Substitutions in a minibinder against a CarD-like protein

The target was a CarD-like/TRCF RNAP-interacting domain-containing protein from Lachnospiraceae.

Target sequence: MFNKGDKIVYPVYGGGIVEDIEKTENGECYYLIKTLFGGLKIKLSTAKAENIGLRKVSSEDEIIETIKQVNSSNIVSSDNWNQRYKENLEKIKTGRLMEVAEVAKNLNSREKRRNLSGVEKKMFTNAKQIIVSEIILSNNIVKEKAEELLANLLFNC

Starting minibinder: RSFSDEFNEIMRELQQIMGEFARREDREVSRELRRLFADAAREVRESGSSEAAEDFIDFFQDLAGLFGDEKAAAEIERLKERFLRRQ

The predicted pose of the binder on its target:
């Protein structure tokens, strides 16, 4: 259950805010969500929110701990390009910070080796944007600082 | 109508939708999207299962969403509803 003003993460689309809750004449309730990046307005049935994996933004400490845990782990990916892409997409769809960070770390490693396709570059951008938007909402800092924090915690260690 | 006929109809329509989606991207991304579709379609044909066909449709719906292509995502959703209704 979410309230007006709650900071949330919407799977695939990233961090946002519940701007309002509407009730129709039929008694159906909807969240009105605005994403941080792009300002996309999404109307989401309250009944569907849990099913899609909508969640509250994690605390600053939880975000840092999760990213450090991902950074210290060995991430194994498929040698098959199609299977690797499907696996990464499924992780992003979960909306869970650990899963999205694993995708970002994997794709960063491939980019350093110049082994990132055009479609994978779009996915890498999406994964980074999701994490950065959550950091911004949780730490209440500007985008540039959130990007720096992510890079220091996940990409430089 | 047999599953094979229904499947072939759905695949043709999905291929058309993905073709339009791919044309909205640059040449490199377009080529990669077409390769993804061809490979996934082959896997589903080898499987021959309704569940694999639904997963295939879901995969490309989510891909359209990741790229922010709302038109493709909506067209695929309508296609999925037709496929599921006939199962």
């Amino acid at each position: 259950m979410f309230n007006k003003g709650d900071k949330i993460v919407y799977p695939v689309y990233g961090g946002g805010i519940v701007e309002d809750i509407e009730k129709t004449e039929n008694g159906e309730c909807y969240y009105l969500i605005k994403t941080l990046f792009g300002g996309l307005k999404i109307k989401l049935s309250t009944a569907k929110a849990e099913n899609i994996g909508l969640r509250k933004v994690s605390s600053e400490d939880e975000i840092i701990e999760t990213i450090k845990q991902v950074n210290s782990s060995n991430i194994v990916s498929s040698d098959n390009w199609n299977q690797r892409y499907k696996e990464n997409l499924e992780k992003i769809k979960t909306g869970r910070l650990m899963e999205v960070a694993e995708v970002a770390k994997n794709l960063n490693s491939r980019e350093k080796r110049r082994n990132l396709s055009g479609v994978e570059k779009k996915m890498f951008t999406n994964a980074k944007q999701i994490i950065v938007s959550e950091i911004i909402l949780s730490n209440n800092i500007v985008k540039e600082k959130a990007e720096e924090l992510l890079a220091n915690l996940l990409f430089n260690c | 109508r047999s599953f094979s006929d229904e499947f072939n109809e759905i695949m043709r329509e999905l291929q058309q939708i993905m073709g339009e989606f791919a044309r909205r991207e640059d040449r490199e991304v377009s080529r990669e999207l077409r390769r993804l579709f061809a490979d996934a379609a082959r896997e589903v044909r080898e499987s021959g299962s309704s569940e694999a066909a639904e997963d295939f449709i879901d995969f490309f719906q989510d891909l359209a969403g990741l790229f922010g292509d709302e038109k493709a995502a909506a067209e695929i959703e309508r296609l999925k509803e037709r496929f599921l209704r006939r199962q």

All structures and outcomes here were computed rather than measured, with each effect judged by comparing predicted interfaces.

Round 1. L63N put a polar amide in the binder's third helix. The leucine had no assignable partners, because the starting design could not be placed reliably on the target. The variant ranked worse, and the starting design remained the current lead. It too lacked a dependable binding mode, so there were no contacts to explain the difference.

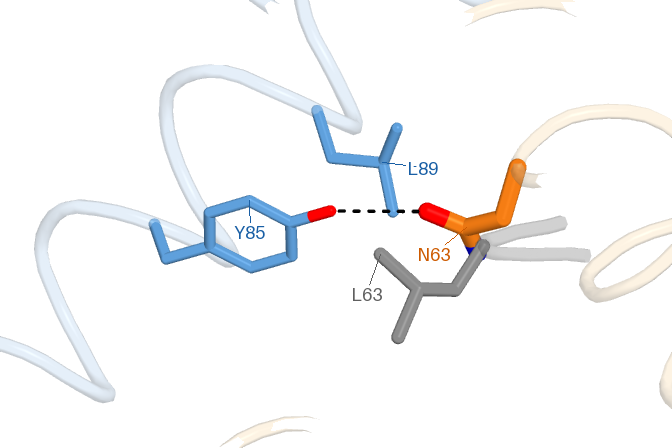
L63N near target Y85 and L89, with the old side chain in gray, the new one in orange and target residues in blue. In every panel, a dashed line is a polar contact in that particular model; a bond that most other predictions lack is treated as absent in the text.

Round 2. L63V shortened the same leucine, whose partners were still undefined, while keeping it hydrophobic. Predicted affinity was far higher, and the variant became the current lead. The binder now had a defined placement, although V63 only grazed target Y85 and L89. A compact nonpolar side chain may have let its neighbors settle against the target, since so light a contact could hardly explain the gain.

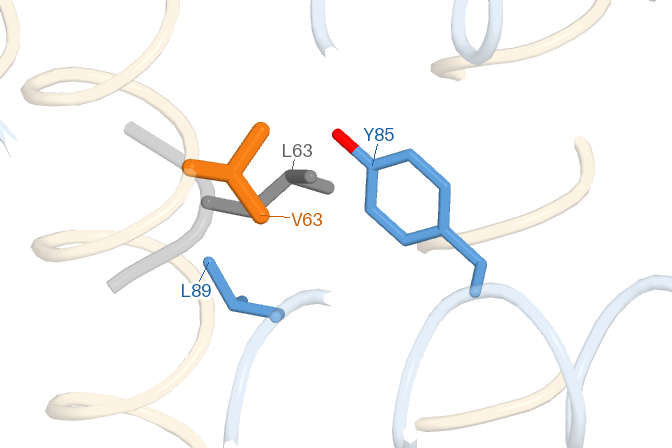
L63V with target Y85 and L89.

Round 3. L36F enlarged a leucine in the second helix that rested against target W81 and Y85. The substitution was predicted to weaken binding sharply and was dropped. The binder no longer docked convincingly, perhaps because a rigid ring could not fit where leucine had nestled against the target's aromatics.

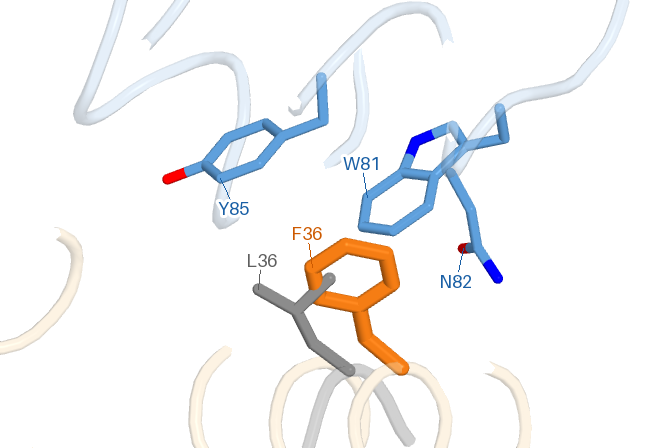
L36F with target W81, N82 and Y85.

Round 4. F67W enlarged a ring in the third helix that lay against target V119 and K122. This ranked worse than the current lead. Tryptophan kept both partners, but binder L33 lost target V119 and binder L66 lost K122, while binder L36 and L66 picked up N82 and I92, respectively. The larger ring probably nudged its neighbors into a poorer fit.

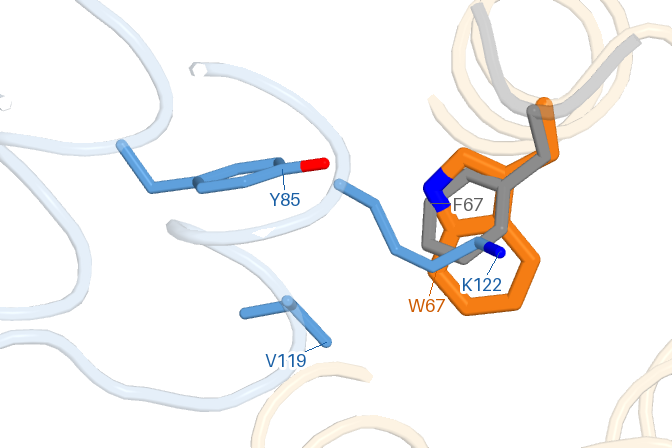
F67W with target Y85, V119 and K122.

Round 5. V29P+L66K changed a second-helix valine touching target G118 and a third-helix leucine touching target K122, M123 and N126. Predicted affinity fell steeply, and neither substitution was kept. No reliable complex emerged. Proline could have distorted the helix, and lysine would have brought a positive charge close to target K122, but their effects could not be separated.

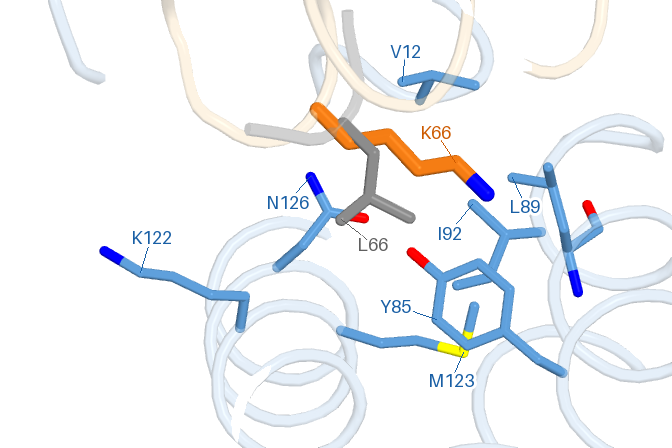
L66K laid onto the earlier design's pose, with target residues including K122, M123 and N126.

Round 6. V63I+E70M lengthened the valine at the edge of target Y85 and L89 and replaced a fourth-helix glutamate that leaned on target L40. The pair was expected to reduce affinity greatly and was set aside. The binder's placement became uncertain again. Crowding at position 63 would fit the earlier preference for valine over leucine, though methionine might equally have been responsible.

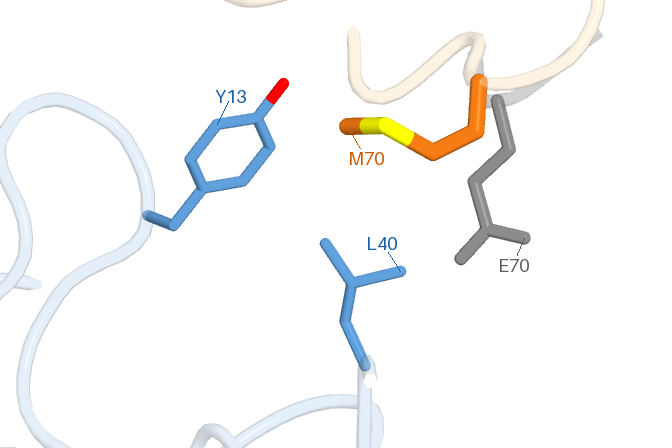
E70M laid onto the earlier design's pose, with target Y13 and L40.

Round 7. E28L+E32P removed two glutamates from the second helix. Both hydrogen-bonded to the backbone of target G118, and E32 also bonded to that of V119 while contacting W81, S117 and the rest of V119. The variant ranked far worse, leaving the current lead unchanged. It had no well-defined binding mode. Carboxylates suit the exposed backbone NH groups at the start of a target helix, so losing both may have removed an anchor, with proline possibly adding strain.

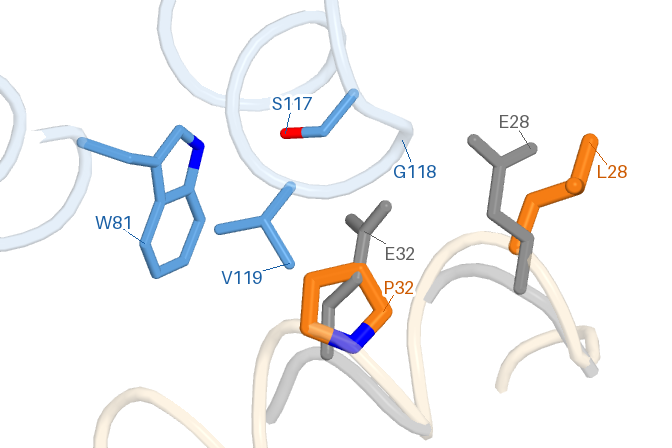
E28L+E32P with target W81, S117, G118 and V119.

Round 8. E32F alone replaced the glutamate bonded to the backbone of target G118 and V119. It was predicted to diminish binding and was not retained. The ring contacted target W81, Y85 and V119, and the binder shifted. Its E54 gained a salt bridge to target K48 and its Q61 a backbone hydrogen bond with target Y13, but its L33 lost V119 and its L36 lost W81 and Y85. The glutamate's hydrogen bonds had apparently helped hold the earlier arrangement.

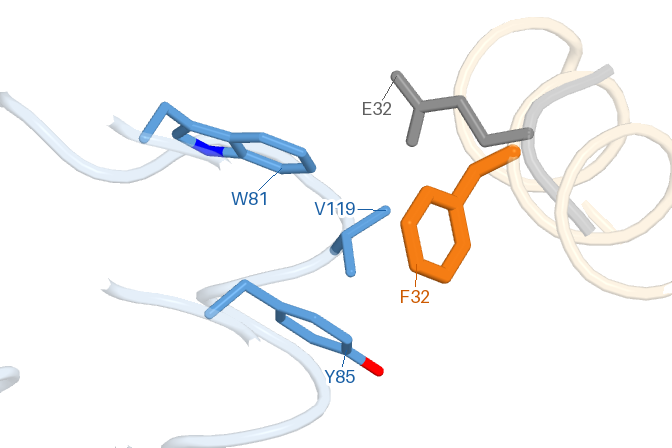
E32F with target W81, Y85 and V119, the old binder laid onto the new pose.

Round 9. E32Y+D62Y replaced that glutamate again, along with a third-helix aspartate that touched target L89 and formed a salt bridge with K93. Predicted affinity was essentially unchanged, so the current lead stood. The binder sat differently, with Y32 against target L40 and Y62 against target L89, V119, K122, M123 and N126, hydrogen-bonding to the last. This broad aromatic contact may have offset the lost polar interactions.

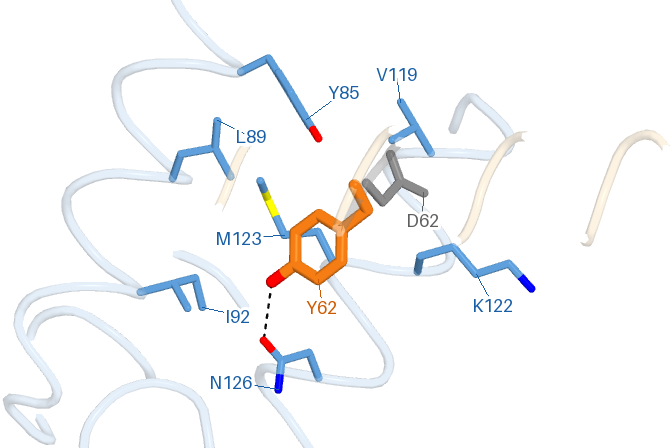
D62Y with target residues including L89, M123 and N126, the old binder laid onto the new pose.

Round 10. L33Y+F67V altered a second-helix leucine touching target V119 and the phenylalanine touching V119 and K122. Together they were predicted to weaken binding severely, and both were discarded. The complex was no longer well determined. A bulkier, more polar residue at 33 and a much smaller one at 67 plausibly spoiled the fit around target V119, though either could have sufficed.

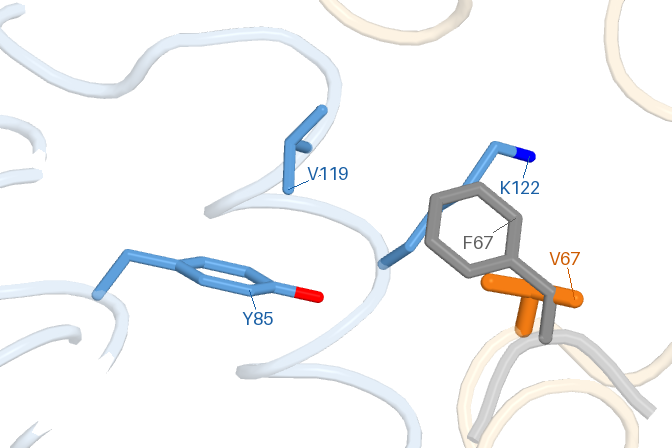
F67V with target Y85, V119 and K122.

Round 11. A40L extended a second-helix alanine that had no consistent contact with the target. This was predicted to boost binding greatly, and it joined L63V in the current lead. The new leucine reached target K86, while binder E32 lost its contact with W81. Lysine has a long hydrocarbon stem, and leucine probably covered a part of it that alanine could not reach.

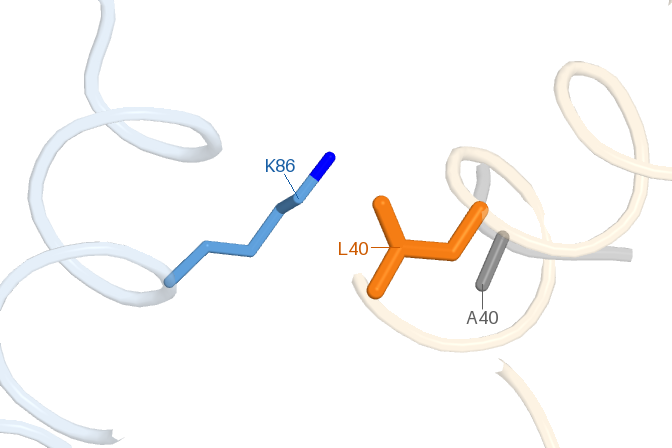
A40L with target K86.

Round 12. L66I+E70T changed the leucine against target K122, M123 and N126 and the glutamate against target L40. The pair was expected to enhance affinity, and both were carried forward. I66 kept target M123 and N126 and exchanged K122 for L89, while T70 still touched target L40. Isoleucine may have fitted better between the target's helices, or an uncharged threonine may have better suited the target leucine; neither was tested alone.

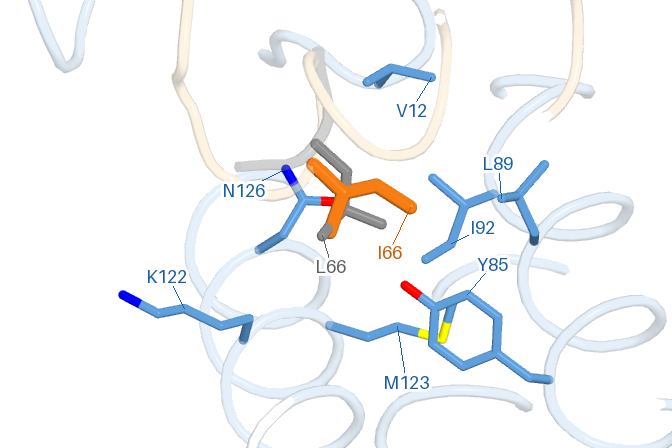
L66I with target residues including L89, K122, M123 and N126.

Round 13. E43I replaced a second-helix glutamate that formed a salt bridge with target K86. Predicted affinity was lower, and the glutamate stayed. Isoleucine found no lasting partner, although binder E32 gained a contact with target S117. Losing the charge pair may have contributed, as may leaving a hydrophobic side chain with nothing on the target to cover.

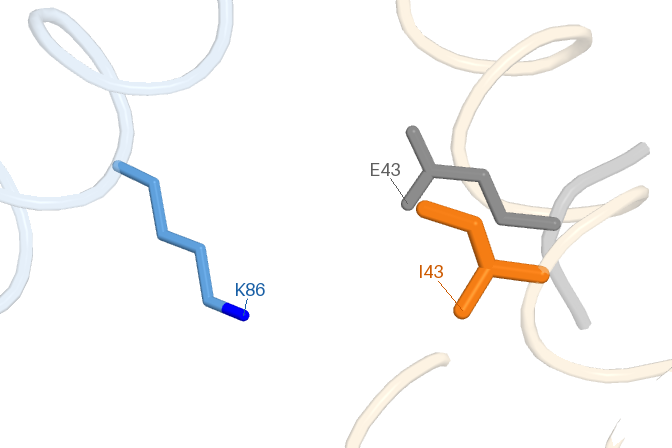
E43I with target K86.

Round 14. E28H+E43D changed a glutamate that by now only brushed target G118 and shortened the one paired with target K86. The result ranked worse than the current lead. Neither new residue engaged the target consistently. Aspartate kept the charge but was perhaps too short to reach the lysine, although the cost could also have come from histidine.

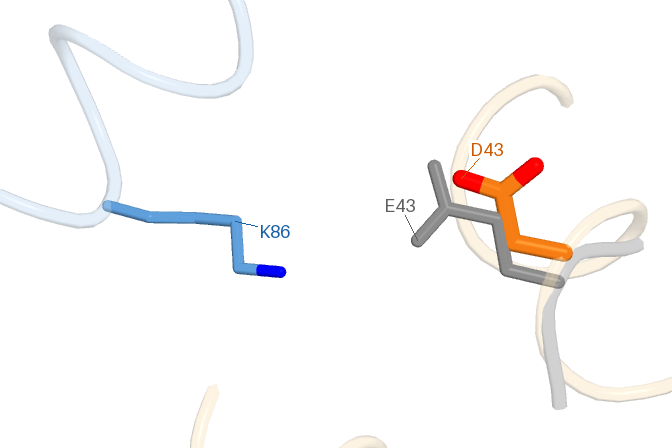
E43D with target K86.

Round 15. E43P put proline in place of the same partner of target K86. The variant ranked about level with the current lead and was not adopted. Proline made no persistent contact with the target, so the salt bridge appeared dispensable. Its loss alone therefore could not account for the previous two rounds, and the contacts did not reveal why proline was tolerated.

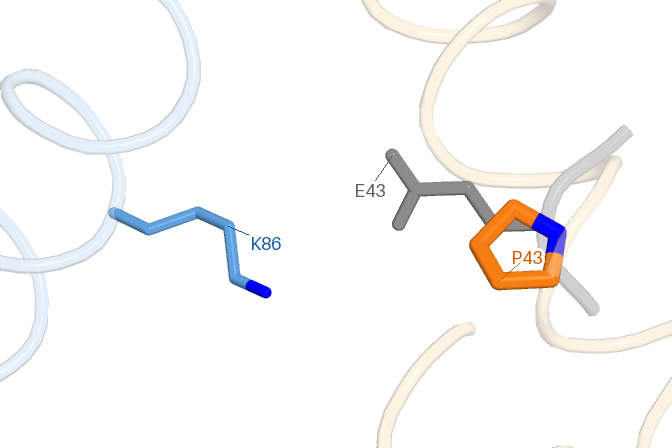
E43P with target K86.

Round 16. F59L trimmed a third-helix phenylalanine that lay across target Y85, K86 and L89. The substitution was predicted to diminish binding markedly and was rejected. Leucine retained only L89, and binder E43 lost its salt bridge to K86. The ring's breadth was probably needed to span this face of the target helix.

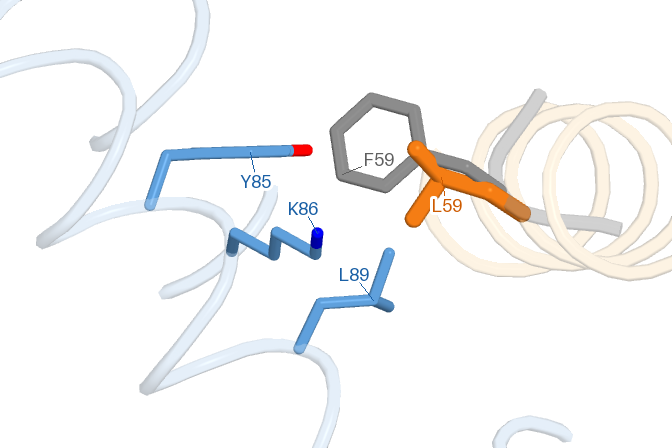
F59L with target Y85, K86 and L89.

The best design was the lead from round 12, carrying A40L+L63V+L66I+E70T. It ranked far better than the start and had a confidently predicted interface.

Final sequence: RSFSDEFNEIMRELQQIMGEFARREDREVSRELRRLFADLAREVRESGSSEAAEDFIDFFQDVAGIFGDTKAAAEIERLKERFLRRQ

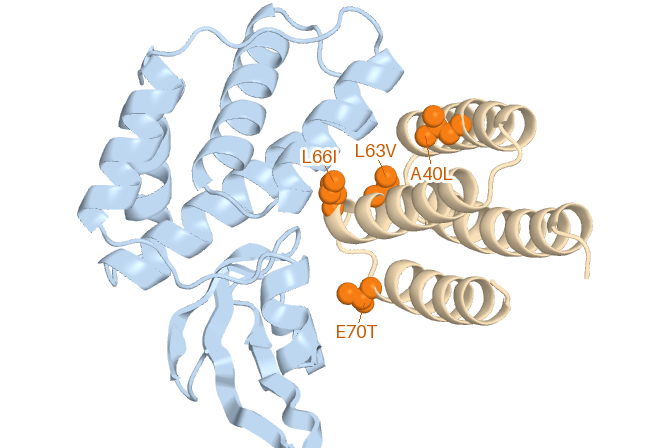
The whole final complex, with the target in pale blue, the binder in pale orange and side chains that differ from the start as orange spheres.

The predictions favored closely sized hydrophobic side chains against two target helices. Along the one running through target W81 to K93, the binder did best with leucine at 36 against W81, N82 and Y85, leucine at 40 against K86, and phenylalanine at 59 across Y85, K86 and L89, with a compact valine at 63. On the other helix, binder V29 and L33 covered target G118 and V119, and binder F67 met V119 and K122. Binder I66 bridged the helices and, together with T70 against target L40, was favored as part of a pair.

Acidic binder residues completed the modelled interface. E32 held the backbone of target G118 and V119 and was preferred over phenylalanine. D39 hydrogen-bonded to target N82, while E25, E43 and D62 paired with target K122, K86 and K93, respectively, though E43 could give way to proline without a clear cost.

The predictions argued against larger rings at binder positions 36 and 67, shrinking 59 to leucine, leucine or asparagine at 63, and isoleucine at 43. Proline at 29 or 32 and lysine at 66 also looked unfavorable, but each was seen only alongside another substitution.